Biochemist: The target is the sporulation protein YabP from Bacillota, possibly just one domain of it: MPMQDDKNTVKKVHNIILEDRRSLTVSGVSDVDSFDEQTVMLYTELGELTIRGTDLHMNKLNVETGDVSIEGNISSLSYQDEVPRGSGGFMGRLFR

The starting nanobody, numbered sequentially along its chain, is: QVQLQESGGGLVQPGGSLRLSCAASGRIDVPLKGSWFRQAPGKEREFVATAMWLSGRTFYADSVQGRFTVSRDNAKNTVYLQMNSLKPEDTAVYYCAIWAFTLDGRVGDYWGQGTQVTVSS

Folding the sequences together gives this model.
């Protein structure tokens, strides 16, 4: 086992594995901001990841590791830097 | 499919404290956000606080910042609202809302029935 402090929180490296544009595994997810059949927004250590497509659904979510498995027809993935806390823009996203 | 059980409301004097609880049960896979809203008579429902489930990160309405603390217990699928330094303006029905994955991999918003909080001398 690595010497990293694995007991309470392990800083997960952020990886994306996309297979056949249908199966997507994302690691290093800190929160799920929104999720519907066409749009998924995930908070990661490297910013907010937006996934767009059709028939998107959660296959598996591991809350302890921050691993998210998504299935569907995936058309795009893009990153956006996080919005500062307390801004009106952030409150809008909080409500979806 | 998903039931929310709210508790902890009541009557308290100004300056007092209350702790609200909201436990989710039923066909729920993973909660994603636990939120509190409130509605005073004759007013629109307003946002109070949210706890993000994975990180535990919290967000608050300006009117309660510094006085209220939202938290969640991952093992119990429960969200809490600790309300300190209560004012008459905090009098309202408080609603728990949980945004969660259900067992079919879809997302739903679930709401409690509300619990009355009354702050008066």
């Amino acid at each position: 086992m690595p010497m990293q402090d694995d007991k309470n929180t392990v800083k997960k490296v952020h990886n994306i594995i996309l297979e056949d544009r249908r199966s997507l595994t994302v690691s290093g997810v800190s929160d799920v901001d929104s999720f519907d059949e066409q749009t998924v927004m995930l908070y990661t250590e490297l910013g907010e990841l937006t996934i767009r497509g059709t028939d998107l659904h959660m296959n598996k979510l591991n809350v302890e590791t921050g691993d998210v498995s998504i299935e569907g027809n995936i058309s795009s993935l893009s990153y956006q830097d996080e919005v500062p806390r307390g801004s009106g823009g952030f409150m809008g996203r909080l409500f979806r | 499919q998903v039931q929310l059980q709210e508790s902890g409301g009541g009557l308290v004097q100004p300056g007092g404290s209350l702790r609200l609880s909201c436990a989710a049960s039923g066909r729920i896979d993973v909660p994603l956000k636990g939120s509190w809203f409130r509605q005073a008579p004759g007013k629109e429902r307003e946002f109070v606080a949210t706890a993000m489930w994975l990180s535990g990160r919290t967000f608050y309405a300006d009117s309660v910042q510094g006085r209220f603390t939202v938290s969640r217990d991952n093992a119990k699928n429960t969200v809490y609202l600790q309300m300190n330094s209560l004012k008459p303006e905090d009098t309202a029905v408080y609603y728990c809302a949980i945004w969660a994955f259900t067992l079919d991999g879809r997302v739903g918003d679930y709401w409690g029935q509300g619990t009355q909080v009354t702050v008066s001398s």

Structural biologist: Every structure and binding effect we discuss is computed, and none is measured.

Biochemist: Round one changes the binder's CDR2 with T50A, L54F and S55G. What do the original residues touch?

Structural biologist: Thr50 rests on target Leu94, and Leu54 on target Ser30, Asp31, Leu61 and Val63. Ser55 hydrogen-bonds to target Ser30 and Asp31. The variant scores below the starting design, which remains the running best. Its position on the target is uncertain, though losing the serine hydroxyl may contribute.

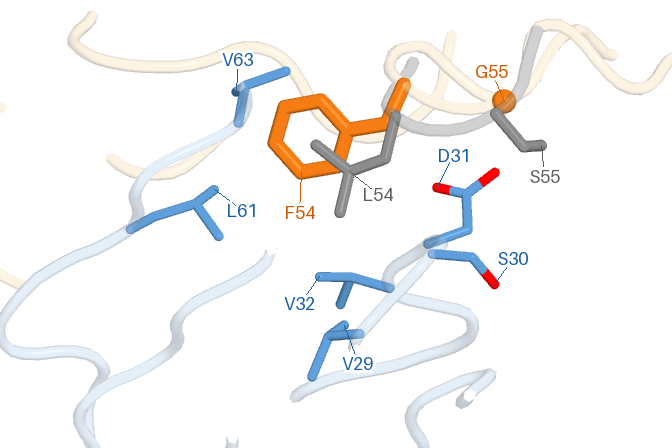
L54F and S55G near target Ser30, Asp31, Leu61 and Val63, with old side chains gray, new ones orange and target residues blue. Here and below, any dashes link polar atoms that lie close in one sampled model; a bond that most other predictions lack is treated as absent in the text.

Biochemist: What about S55F with R106N?

Structural biologist: Binder Ser55 makes those hydrogen bonds, and Arg106 in CDR3 forms a salt bridge with target Glu37. Computed binding goes down sharply. No reliable pose emerges, but phenylalanine lacks a hydroxyl and asparagine lacks a charge, so two polar links are probably at risk.

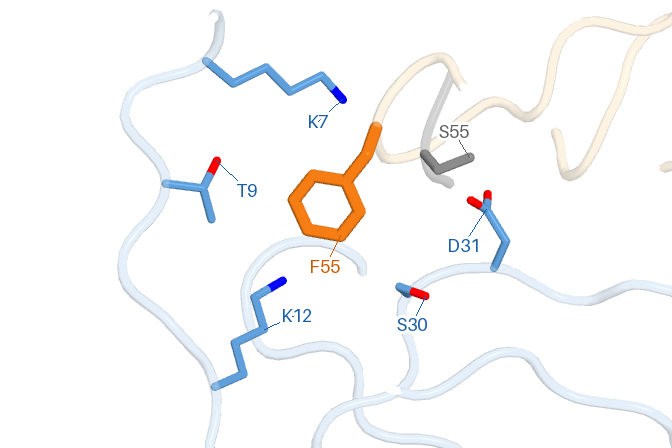
S55F beside target Ser30 and Asp31.

Biochemist: And V30I and K33L in CDR1, together with T50I?

Structural biologist: Binder Val30 contacts target Leu61, Lys33 hydrogen-bonds to the backbone of target Asp33, and Thr50 meets target Leu94. This combination ranks far lower. The model cannot place it with confidence, although leucine's side chain could not replace the lysine's hydrogen bond.

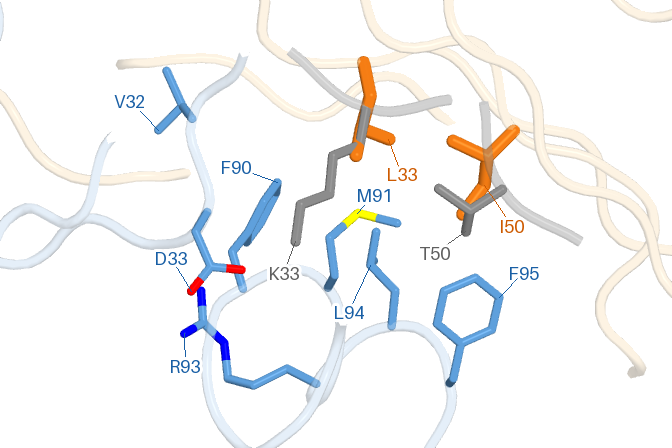
K33L and T50I with target Asp33, Leu94 and Phe95.

Biochemist: How do L54P and S55A fare?

Structural biologist: These replace the binder's leucine and serine that face target Ser30 and Asp31. The pair is predicted to diminish binding, so the starting design stays. The new contacts are unresolved. Proline restricts the backbone and alanine removes the hydroxyl, either of which might disturb this loop's fit.

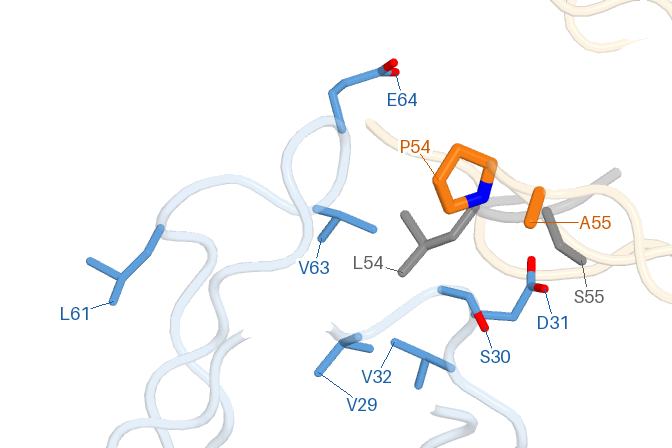
L54P and S55A near target Ser30, Asp31 and Val63.

Biochemist: Round five brings D29S, W99F and D109Y. Where do they sit?

Structural biologist: Binder Asp29 in CDR1 and Asp109 in CDR3 have no consistent contact. Trp99, also in CDR3, lies across the target strand from Val32 to Phe35. The variant scores above the starting design and becomes the running best, with all three changes carried forward.

The pose shifts. Ser29 still has no steady partner, Phe99 covers only target Ser34 and Phe35, and Tyr109 grazes target Leu94. Binder Met52 gains target Tyr43, Val107 gains target Met58, and Phe101 trades target Phe35 for Lys60. A smaller ring may let CDR3 settle differently, and shedding two negative charges may suit this acidic surface, but no single change can take the credit.

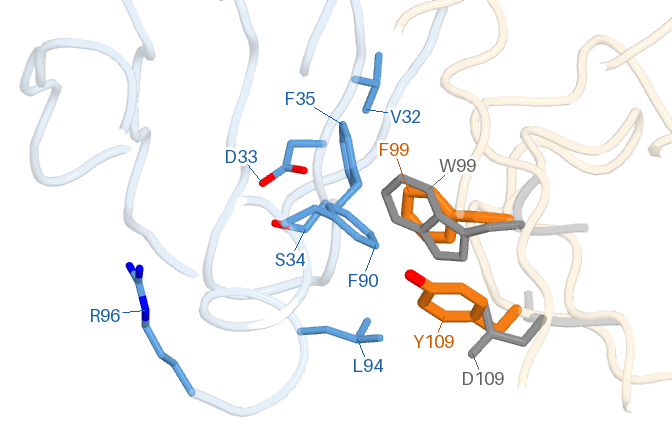
W99F and D109Y with target Val32 to Phe35, Leu94 and Arg96.

Biochemist: On that new running best, what do S55H and Y109E do?

Structural biologist: Binder Ser55 now hydrogen-bonds to target Asp31 through both backbone and side chain, while Tyr109 brushes target Leu94. The result is a much poorer predicted binder. His55 leans on target Ser30 but keeps only the backbone bond to Asp31. Glu109 meets target Phe95, an unpromising partner for a charge, and binder Phe101 loses target Lys60. Both changes may be costly.

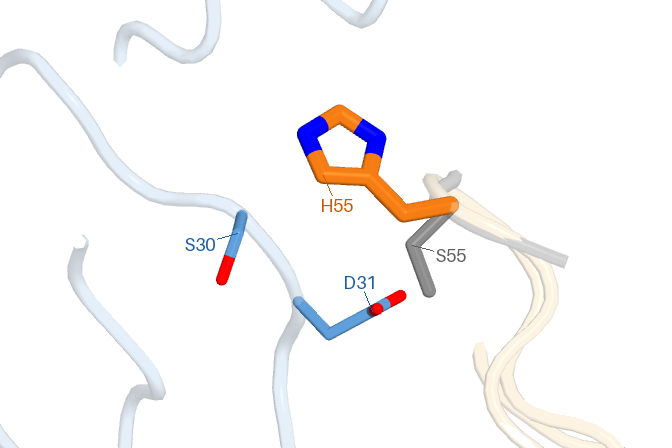
S55H next to target Ser30 and Asp31.

Biochemist: Suppose we take S55I with R57Y, both in CDR2.

Structural biologist: Binder Ser55 holds target Asp31, and Arg57 has a salt bridge to target Glu82. This ranks far below the running best. In a shifted pose, Ile55 lies against Asp31 with only the backbone bond left, and Tyr57 contacts target Tyr43. The added packing apparently fails to repay the lost hydrogen bond and salt bridge.

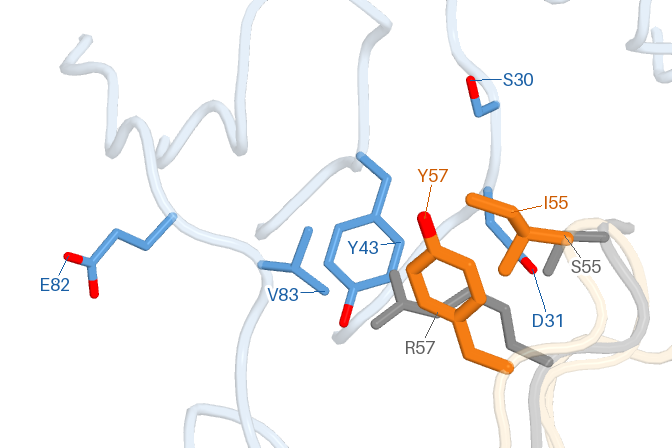
S55I and R57Y with target Asp31, Tyr43 and Glu82.

Biochemist: What happens with L32V and L54A?

Structural biologist: Binder Leu32 in CDR1 sits against target Val32. Leu54 covers target Ser30, Asp31 and Val63, and its backbone hydrogen-bonds to Asp31. Predicted binding falls steeply. There is no trustworthy pose, but shortening both leucines could leave gaps against the two target valines.

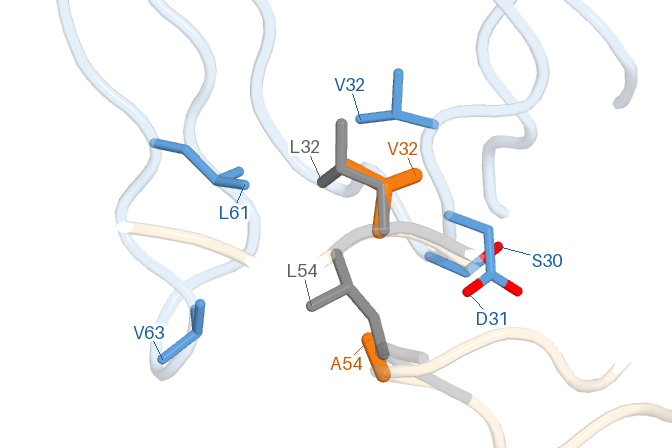
L54A and L32V, overlaid on the earlier design's pose, near target Asp31, Val32 and Val63.

Biochemist: And L32I paired with S35E?

Structural biologist: Binder Leu32 touches target Val32, whereas Ser35, also in CDR1, has no regular partner. The variant scores far below the running best. Ile32 still reaches Val32, and Glu35 only skims target Arg85 and Phe90. The pose moves, with binder Val30 losing target Val63 and framework Phe47 losing target Met91 and Leu94. The rearrangement may cost more than the glutamate offers.

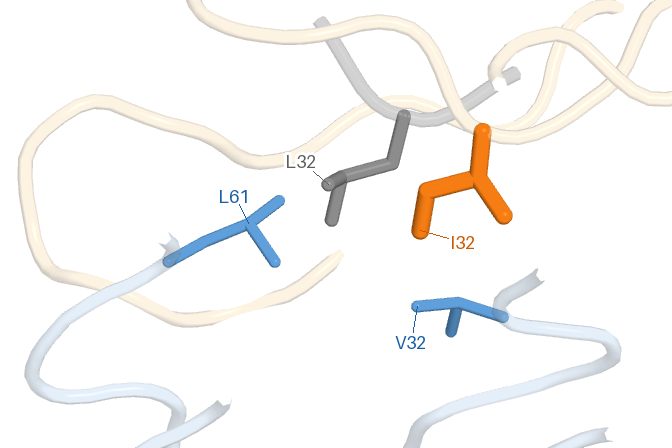
L32I beside target Val32 and Leu61.

Biochemist: Round ten combines L54R and F101Y.

Structural biologist: Binder Leu54 lies on target Ser30, Asp31 and Val63, and Phe101 in CDR3 on target Met58, Lys60 and Leu61. Computed binding goes down. The binder repositions, and Arg54 adds hydrogen bonds to the backbone of target Val29 and Val63, but stops packing against Asp31 and Val63. Tyr101 loses Lys60. The new bonds may not make up for that lost packing.

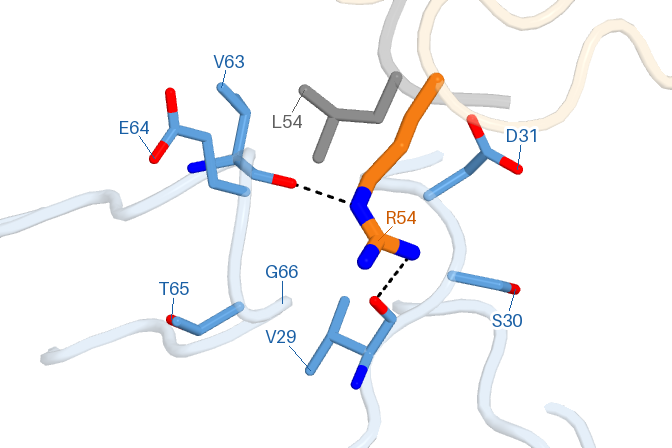
L54R with target Val29, Ser30, Asp31 and Val63.

Biochemist: What about L54D with Y109K?

Structural biologist: Binder Leu54 has that same seat by target Asp31 and Val63, and Tyr109 lightly touches target Leu94. The pair ranks much lower. Its placement is unclear, but an aspartate at 54 would cover Val63 poorly and might be repelled by Asp31. The lysine's share is unknown.

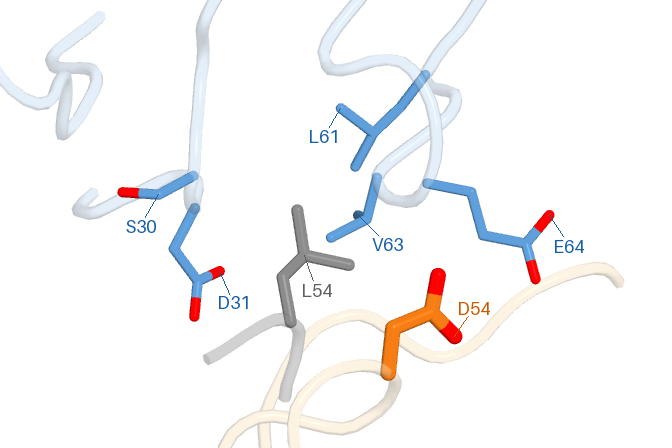
L54D near target Ser30, Asp31 and Val63.

Biochemist: How does CDR3 take F99H and V107H?

Structural biologist: Binder Phe99 contacts target Ser34 and Phe35, and Val107 contacts target Phe35 and Met58. These changes are predicted to diminish binding greatly. Without a dependable pose I can only infer that polar histidines suit the greasy Phe35 and Met58 surface poorly.

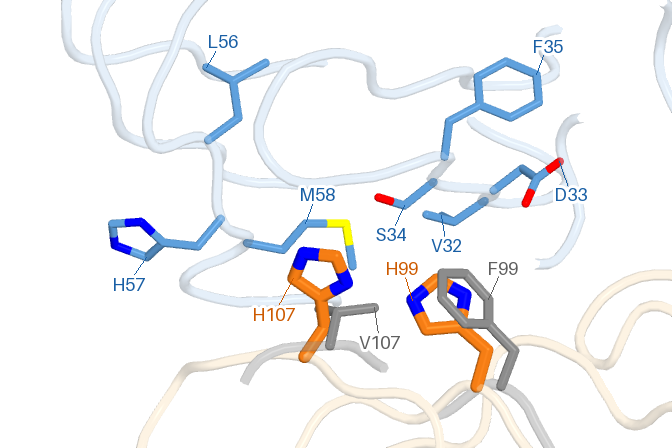
F99H and V107H with target Ser34, Phe35 and Met58.

Biochemist: Next come L54G, S55N and G105K.

Structural biologist: Binder Leu54 and Ser55 grip the target around Asp31, while Gly105 in CDR3 just brushes target Met58. This is a far poorer predicted binder, and the model settles on no arrangement. Glycine removes all side-chain packing at 54, a plausible cost that I cannot separate from the other two changes.

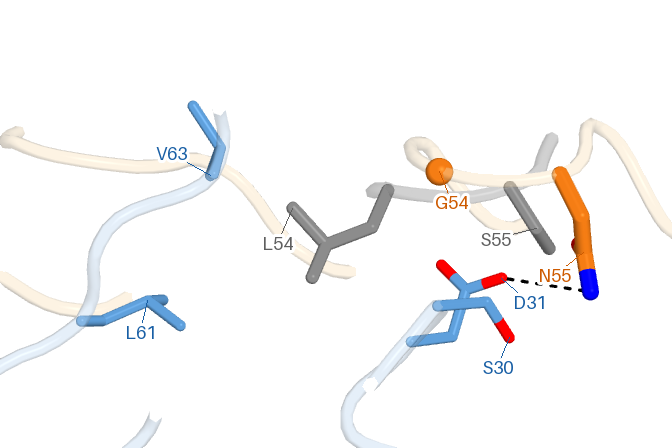
L54G and S55N near target Ser30, Asp31 and Val63.

Biochemist: And S55P, F59Y and F99L together?

Structural biologist: Binder Ser55 bonds to target Asp31, Phe59 in CDR2 rests on target Phe90, and Phe99 on target Ser34 and Phe35. The trio scores well below the running best, a large drop. The contacts cannot be read reliably. Proline has neither a hydroxyl nor a backbone NH, so it could break the hold on Asp31.

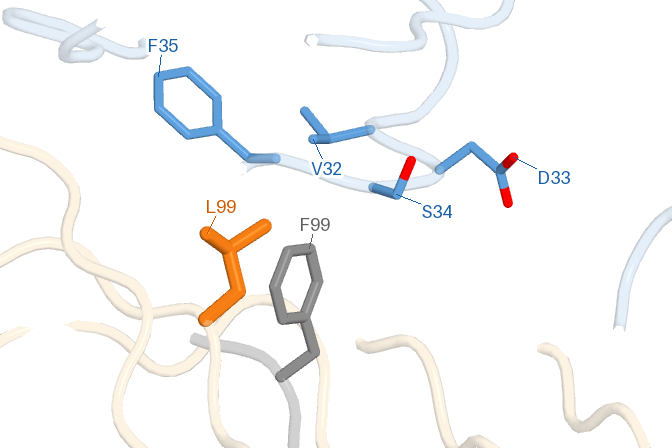
F99L beside target Val32, Asp33, Ser34 and Phe35.

Biochemist: What about F99L with G105L?

Structural biologist: Binder Phe99 again starts on target Ser34 and Phe35, with Gly105 at the edge of target Met58. This pair is predicted to boost binding, and both changes enter the new running best.

Leu99 only grazes target Val32, Asp33 and Ser34, and Leu105 skims target Met58 and Asn59. Binder Phe47 loses target Met91, and Phe59 loses target Phe90. These contacts don't explain the gain. Since F99L appears in both rounds, the previous drop probably owes more to S55P or F59Y, though G105L could be compensating here.

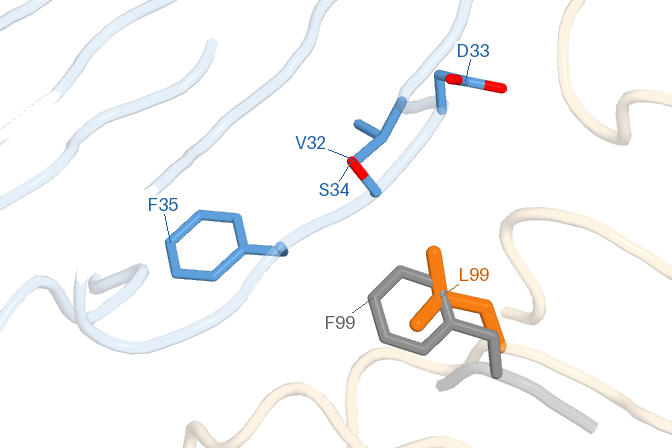
F99L along the target strand from Val32 to Phe35.

Biochemist: From there, what do S35V, T50R and M52N do?

Structural biologist: Binder Ser35 and Thr50 have no steady contacts at this point, while Met52 in CDR2 spans target Asp31, Asp33 and Tyr43. Computed binding drops heavily. No convincing pose appears. Asparagine may be too short to replace the methionine's packing, and a bulky arginine may be hard to accommodate.

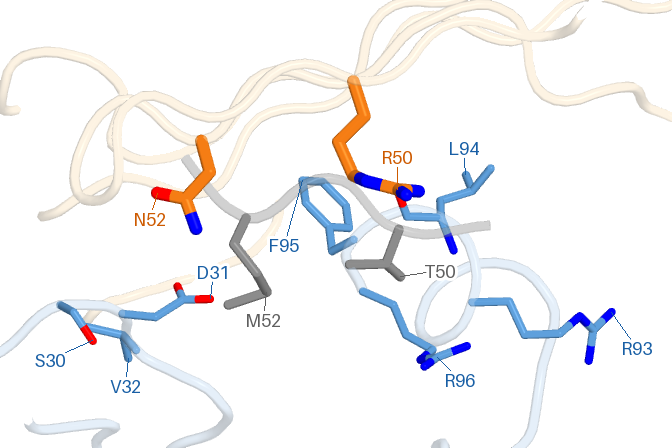
M52N and T50R with target Asp31, Arg93 and Leu94.

Biochemist: How about K33R, S55N and F101I?

Structural biologist: Binder Lys33 now makes both a salt bridge with target Asp33 and a hydrogen bond to its backbone. Ser55 bonds to target Asp31, and Phe101 covers target Met58, Lys60 and Leu61. The variant ranks far lower, with its binding mode undetermined. Each change preserves broad chemical character but alters shape, so exact fit may matter at one or more of these sites.

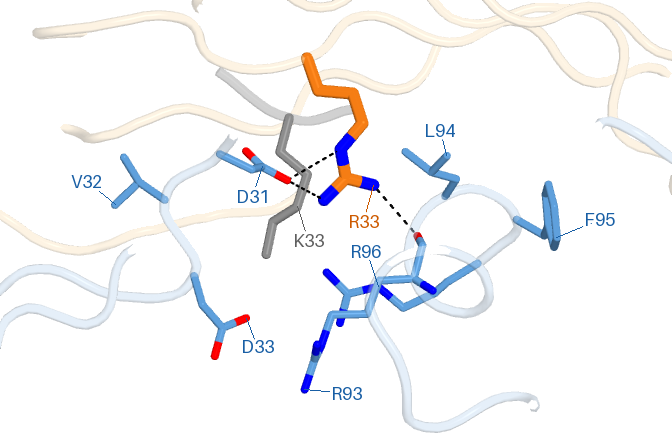
K33R near target Asp31, Val32 and Asp33.

Biochemist: And T50L with M52I?

Structural biologist: Binder Thr50 has no lasting contact, and Met52 lies over target Asp31, Asp33 and Tyr43. The pair scores far below the running best. Leu50 finds target Phe90, but Ile52 keeps only Asp31. As the pose shifts, binder Lys33 gains target Asp31, Ser87 and Phe90 but loses its bond to the Asp33 backbone. Binder Leu54 and Ser55 also lose their backbone bonds to Asp31. Disruption of this hydrogen-bond network is a likely cause.

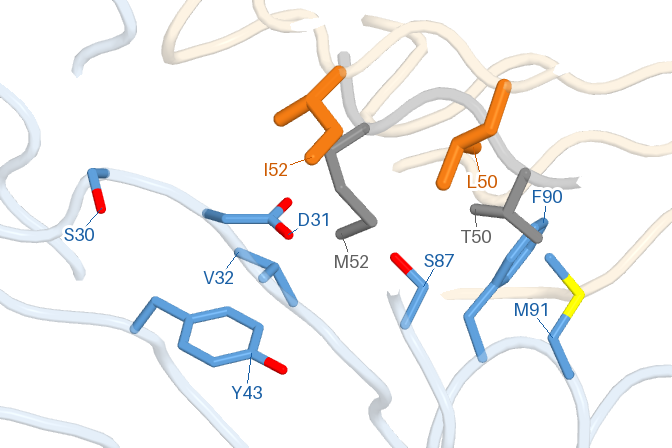
M52I and T50L with target Asp31, Tyr43 and Phe90.

Biochemist: Which design comes out best overall?

Structural biologist: The one from round fifteen, which differs from the start by D29S, W99L, G105L and D109Y. It ranks far higher than the starting design, and its predicted interface is moderately confident. Its sequence is: QVQLQESGGGLVQPGGSLRLSCAASGRISVPLKGSWFRQAPGKEREFVATAMWLSGRTFYADSVQGRFTVSRDNAKNTVYLQMNSLKPEDTAVYYCAILAFTLDLRVGYYWGQGTQVTVSS

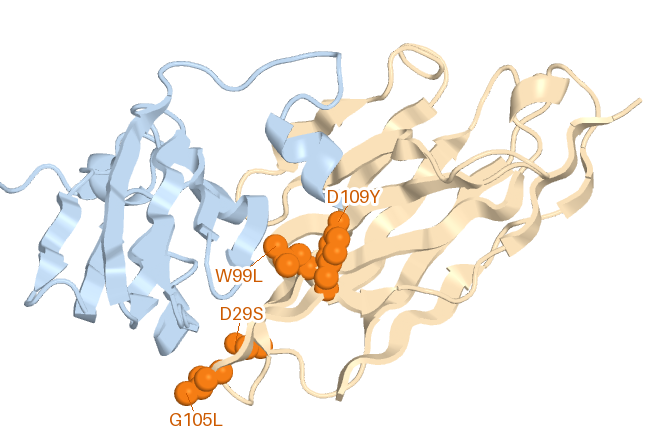
The whole final complex, with the target pale blue, the binder pale orange and side chains that differ from the start as orange spheres.

Biochemist: So what does this target want from a binder?

Structural biologist: The predictions favor polar partners for target Asp31 and Asp33, surrounded by hydrophobic packing. On the binder, that means a small hydroxyl at Ser55 to bond with Asp31, and the positive Lys33 to pair with Asp33. Leu54 covers target Ser30, Asp31 and Val63, while the long, flexible Met52 reaches both aspartates and target Tyr43. Binder Val30 and Leu32 supply aliphatic contacts to target Val63 and Val32.

In CDR3, the predictions favor aromatic Phe101 on target Met58, Lys60 and Leu61, nonpolar Val107 on target Phe35 and Met58, and Tyr109, which ends up against target Arg96. Binder position 99 does not seem to need a large ring, and leucines there and at 105 are favored as a pair despite their light contacts.

They disfavor replacing binder Leu54 or Ser55, since every such variant ranks lower, as do those altering Leu32, Lys33, Thr50, Met52 or Phe101. They also argue against histidines at 99 and 107, or a charge at 109. All these changes come in combinations, so the preference at any one position remains an inference.